The binder covered a long, largely nonpolar stretch of its target, an AbiEii/AbiGii family nucleotidyl transferase from Pseudomonadota. That surface ran across several helices, past a strand and onto neighbouring loops, and the binder laid two helices along it. All structures and binding effects described here came from calculation rather than experiment.

Target sequence: MMNPAFDQVIGADAETRLGLFNTTAQRLGSTPSNIEKDFWVCWTLDALFNGLPAEPRLLFKGGTSLSKGFGLISRFSEDIDVTVFRADLDSTTTIAQLQAMGSNERKRWLEALRARCADYIQGELRERLVALTVACAARNGLDAGAFAVDIDLDDQDGQSLLLRYPP

Starting binder: SSDTLDELVEPLAELFLNAGDIMEKVFEKRIKRLKEELEREDEDEEEEFIEEEIEEAEEAGKGVKKFIDYRRKIADKLKKWLKKD

Predicted structure:
């Protein structure tokens, strides 16, 4: 389901790939490091929205925005923030029930929802992304250790993953 | 035979355009879903809540537009590279 053109770039030898990023950076007035990061942002986006099963649904948050109590911020990289669609995490609580909750009850409900989101991100989402990186490495003759999908321990909400990619 | 670096320029341009397309589709689906929920709600308080979500999503859309425009700019410059070479 991912775009096969990624393998053309990833499967090139490291010198050719670096040359591509260097020349692209020169033409754009950028740095090779930024172009490489931009390339892997494209890979990550394709993996998240075309490489994984359709459920639970992910929403792009546009970097810094938050949904009002129904969405949670998930940060996968500096440039990509996503959240899990609330109804896929909690299909039983209606908007009317949320509006009827007292302030303390709503706070506890939000905290429980954040915990379920963090559990999905740290568990199933991470495992599915690792599987995609393993398959990608195998198709391109790379060591699987060239990738890593780590939990971002600096995120106190437990909703961020870090992608390490081959040089 | 062919220059391997030159063969990667078009794939790279495609990948940047595709990333923009993905973000456009994901964002359009979010707005469409919220508007469909608004159309199904008859109670004023629930409509106001959904309308506030739509406003927040549309404000976030400025970041989505920047993301899309940046990737299209990269792809355009890569295509100009191919024409010169």

Round 1 tried F49P in the binder's second helix, where Phe49 grazed the target's Ile95 and Gln99. It was predicted to be tolerated, and the start remained the working design. Proline made no lasting contact, but there had been little to lose.

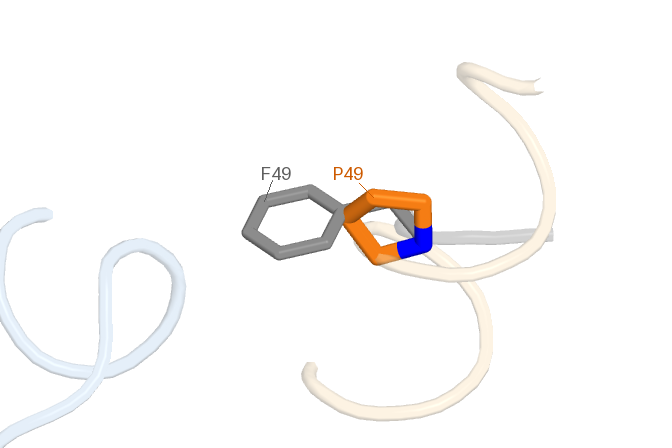
F49P, with the old binder laid onto the new pose and no target residue near enough to draw; close-ups show old side chains in gray, new ones in orange and target residues in blue. Throughout, dashed lines are the polar contacts of just the one model drawn; the text counts only contacts that most of the models share.

Round 2 made P11I in the first helix, where Pro11 rested on the target's Gln8. The modelled interaction got stronger, and this became the working design. Isoleucine also rested on Gln8, while binder Val9 gained the target's Leu20. Restoring the backbone hydrogen bond that proline cannot donate may have steadied the helix.

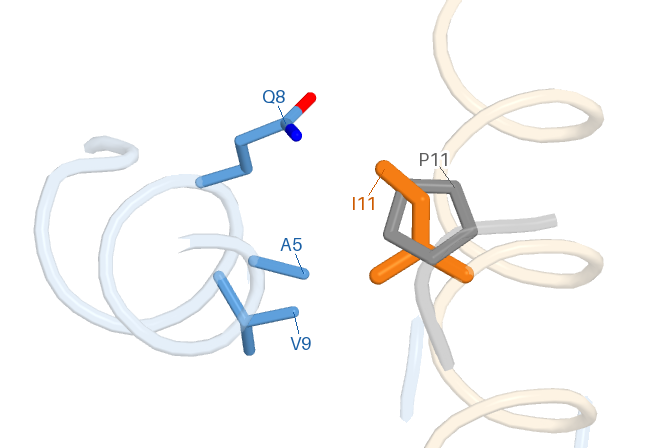
P11I beside target Ala5, Gln8 and Val9.

Round 3 paired L8V/A19L in the first helix. Leu8 lay against the target's Gln8, Val9 and Leu20, and Ala19 against its Cys42. Predicted affinity was far lower, and no reliable pose emerged. Leucine may have overfilled the space beside Cys42, or valine may have fallen short of its partners.

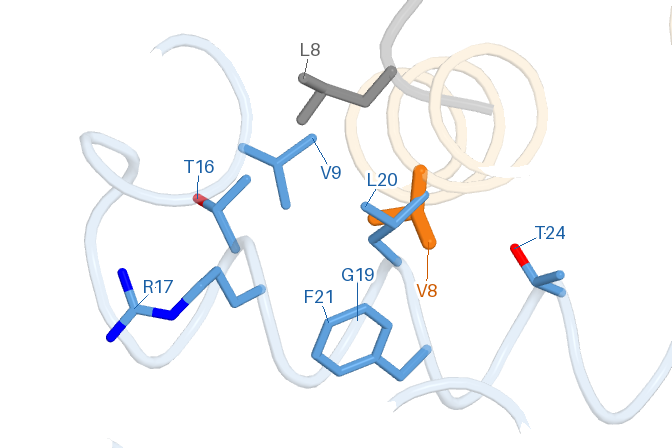
L8V, laid onto the earlier design's pose, near target Val9, Thr16 and Leu20.

Round 4 brought V9P/I74A, one in each helix. Val9 touched the target's Leu20, and Ile74 its Leu28. The pair scored below the working design. Proline kept its contact, but alanine hardly reached Leu28, and binder Leu5 lost the target's Leu20 and Thr23. A distorted helix, thinner packing or both could have been responsible.

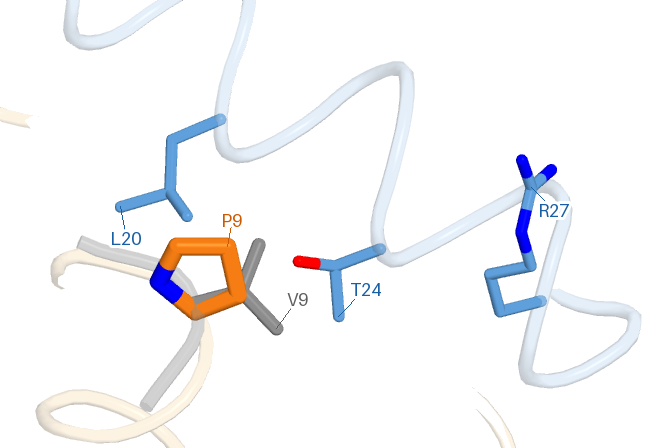
V9P with target Leu20, Thr24 and Arg27.

In round 5, L12S/R30M changed two first-helix residues. Leu12 nestled among the target's Leu20, Thr24 and Phe39, while Arg30 leaned on its Leu59 and Phe85. This was predicted to be very damaging. Methionine kept both of arginine's partners, whereas serine only brushed the target's Val9 and Leu20. A small polar group in that greasy hollow was the likelier culprit, though it was not tested alone.

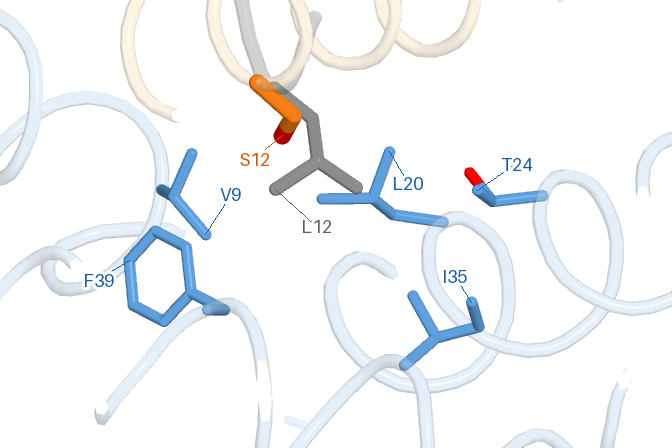
L12S among target Leu20, Thr24 and Phe39.

Round 6 tested E45I/I74V in the second helix, where Glu45 skimmed the target's Gln99 and Ile74 met its Leu28. Predicted affinity stayed about level, so neither was kept. Isoleucine settled against Gln99, and valine still reached Leu28, suggesting that a slightly smaller nonpolar group could serve there.

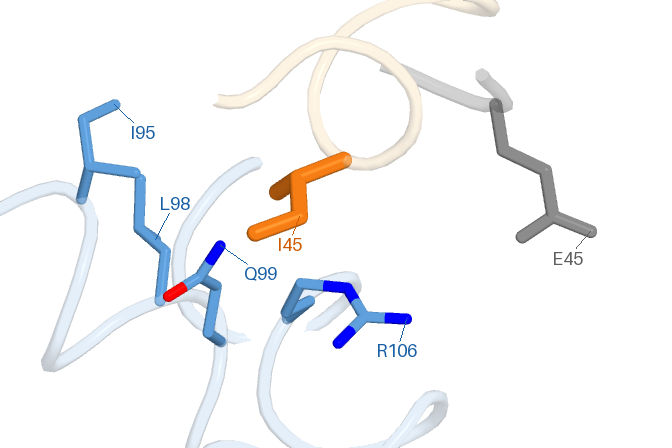
E45I near target Ile95, Gln99 and Arg106, with the old binder laid onto the new pose.

Round 7 combined R30N/R33E late in the first helix. Arg30 lay on the target's Leu59 and Phe85, and Arg33 sat near the like charge of its Arg57. The variant was superior by the score and became the working design. Asn30 hydrogen-bonded to the backbone of the target's Leu58 and Phe60, while Glu33 formed a salt bridge with Arg57 and touched Phe85. Binder Glu37 also paired with the target's Arg86. Satisfying the strand's backbone and turning repulsion into attraction both plausibly helped, though their shares were unknown.

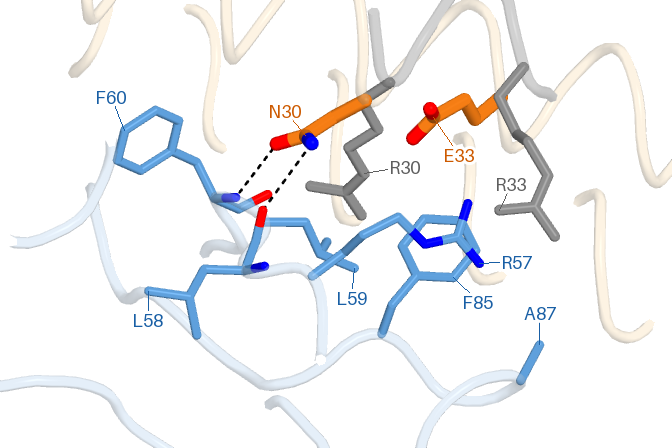
R30N/R33E with target Arg57, Leu58, Leu59, Phe60 and Phe85.

Round 8 made L5M near the binder's N-terminus, where Leu5 contacted the target's Leu20 and Thr23. The modelled interaction hardly changed, and leucine stayed. Methionine touched Gly19 and Leu20 instead, apparently an even trade between similar nonpolar side chains.

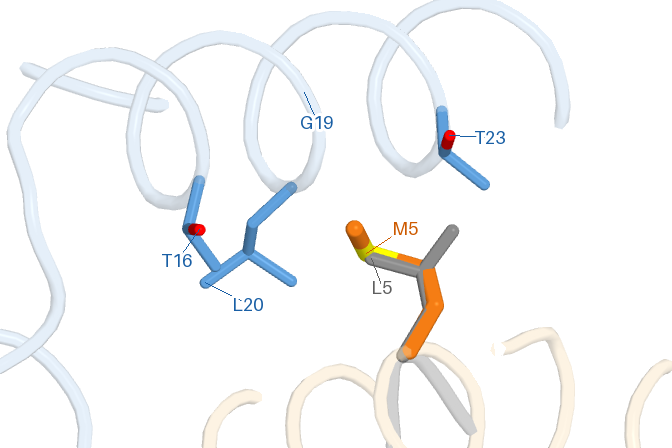
L5M beside target Gly19, Leu20 and Thr23.

Round 9 tried W81F late in the second helix, where Trp81 lay against the target's Arg27. It scored about the same and was set aside. Phenylalanine held that contact, so a single aromatic ring seemed enough.

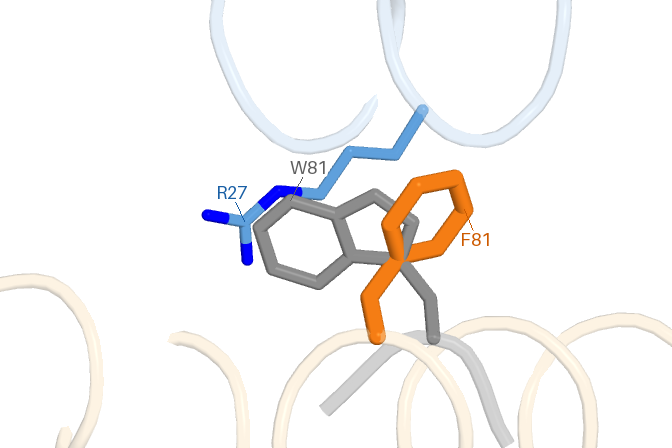
W81F next to target Arg27.

Round 10 joined V26W/Y70L, one in each helix. Val26 sat on the target's Phe49 and Phe60, and Tyr70 hydrogen-bonded to its Asp38. The modelled interaction got weaker. Tryptophan added the target's Leu48, Leu58 and Val82, but the pose shifted, Leu70 found no stable partner, and binder Glu53 lost its salt bridge to the target's Arg86. The bulky ring may have displaced the binder, and the missing tyrosine hydroxyl may also have mattered.

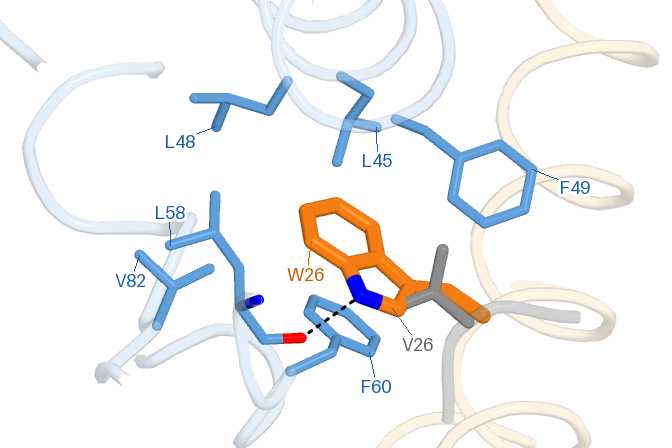
V26W among target Leu48, Phe49, Leu58, Phe60 and Val82.

Round 11 was E14D, at a first-helix position with no consistent target contact. It was predicted to be neutral and was not adopted. Aspartate kept the charge and likewise found no partner.

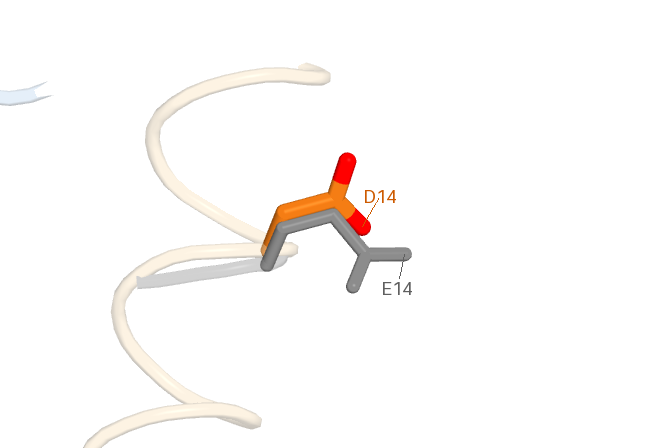
E14D, with no target residue near enough to draw.

Round 12 introduced L8K/F49V. Binder Leu8 touched the target's Gln8, Val9 and Leu20, and binder Phe49 now lay on its Ile95 and Leu98. The pair was predicted to be tolerated, leaving the working design unchanged. Valine merely grazed the target's Arg86. Lysine hydrogen-bonded to the Gln8 backbone and lay along Thr16 and Leu20, its long carbon chain probably standing in for leucine.

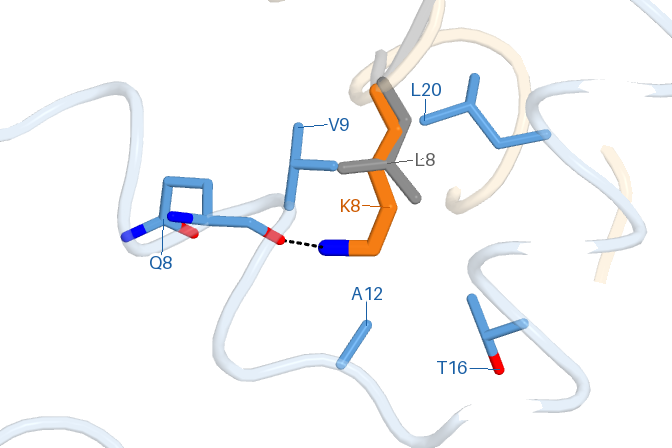
L8K with target Gln8, Thr16 and Leu20.

Round 13 made I50Q/K77V in the second helix, where Ile50 met the target's Ile95 and Lys77 its Leu28. The result was inferior by the score. Valine kept Leu28 and added the target's Arg27, while glutamine held no contact. Lost nonpolar packing on Ile95 may have contributed, as may valine's poor fit in helices.

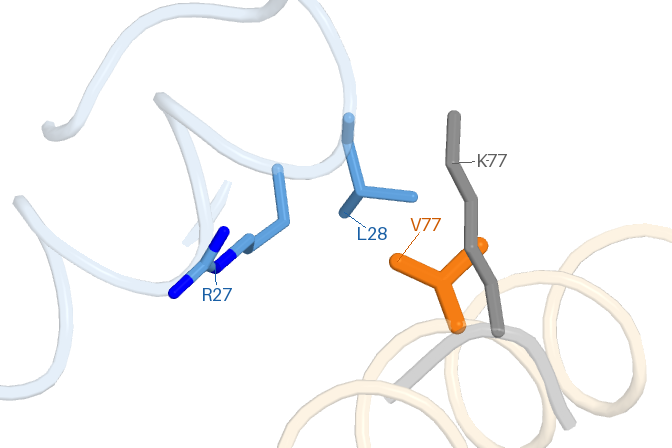
K77V beside target Arg27 and Leu28.

Round 14 tested E46W/L78T, also in the second helix. Glu46 touched the target's Ile95 and made a backbone hydrogen bond to its Gln99, while Leu78 rested on its Thr24, Arg27 and Leu28. Predicted affinity was much lower. Tryptophan reached the target's Arg86, Leu98 and Trp109, but binder Phe49, Ile50 and Glu53 lost contacts, and Thr78 had no lasting partner. Crowding at one site and an emptied patch at the other were both plausible causes.

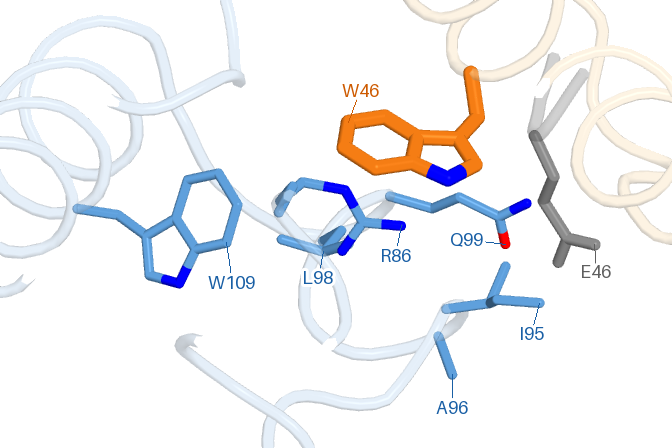
E46W near target Arg86, Ile95, Leu98 and Trp109.

Round 15 made E56N in the second helix, where Glu56 formed a salt bridge with the target's Lys61. It scored level with the working design and was dropped. Asparagine hydrogen-bonded to the target's Ser67, perhaps offsetting the lost charge pair. Binder Ile50 also left the target's Ile95, so that contact seemed dispensable.

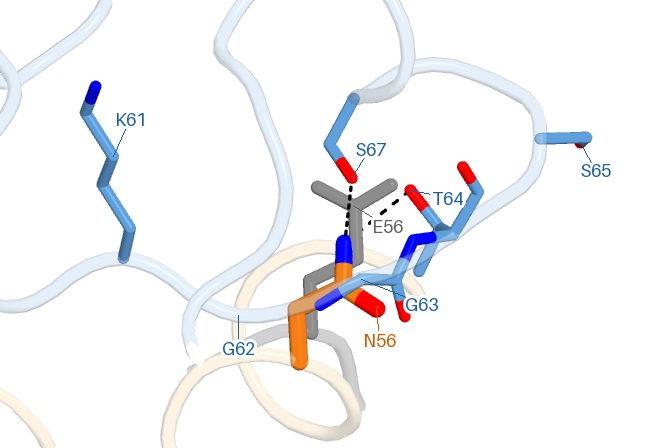
E56N with target Lys61 and Ser67.

The best design overall was the one from round 7, carrying P11I/R30N/R33E. It scored above the start, with a confidently predicted interface.

Final binder: SSDTLDELVEILAELFLNAGDIMEKVFEKNIKELKEELEREDEDEEEEFIEEEIEEAEEAGKGVKKFIDYRRKIADKLKKWLKKD

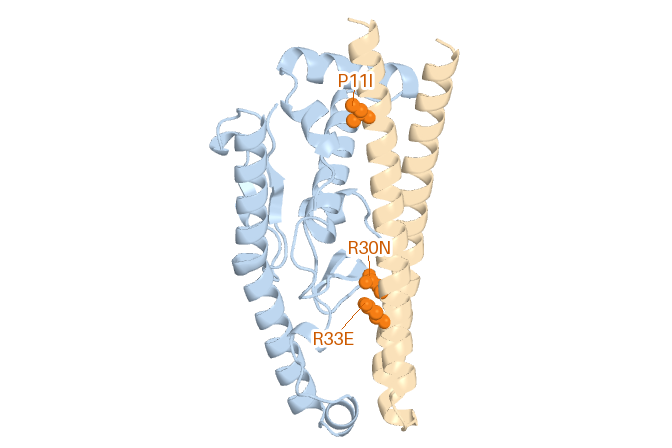
The final complex, with the target pale blue, the binder pale orange and side chains that differ from the start as orange spheres.

For this target, the predictions favored an unbroken first helix with a nonpolar face: Ile11, Leu12 against the target's Leu20 and Phe39, and compact Ala19 and Val26 against its Cys42 and Phe60. Farther along, they favored Asn30 to bond with the target's strand and acidic Glu33 to meet its Arg57. On the second helix, they supported keeping Tyr70 beside the target's Asp38, and nonpolar side chains at 74 and 78 over its Leu28. Binder positions 5, 8, 14, 45, 49, 56 and 81 had some latitude.

The changes to avoid, each seen only within a pair, were proline at binder position 9, small polar residues at 12 or 78, extra bulk at 19, 26 or 46, and valine at 8. L8V aside, they broadly risked distorting a helix, emptying a nonpolar patch or crowding the fit; I50Q/K77V was disfavored too, for less clear reasons.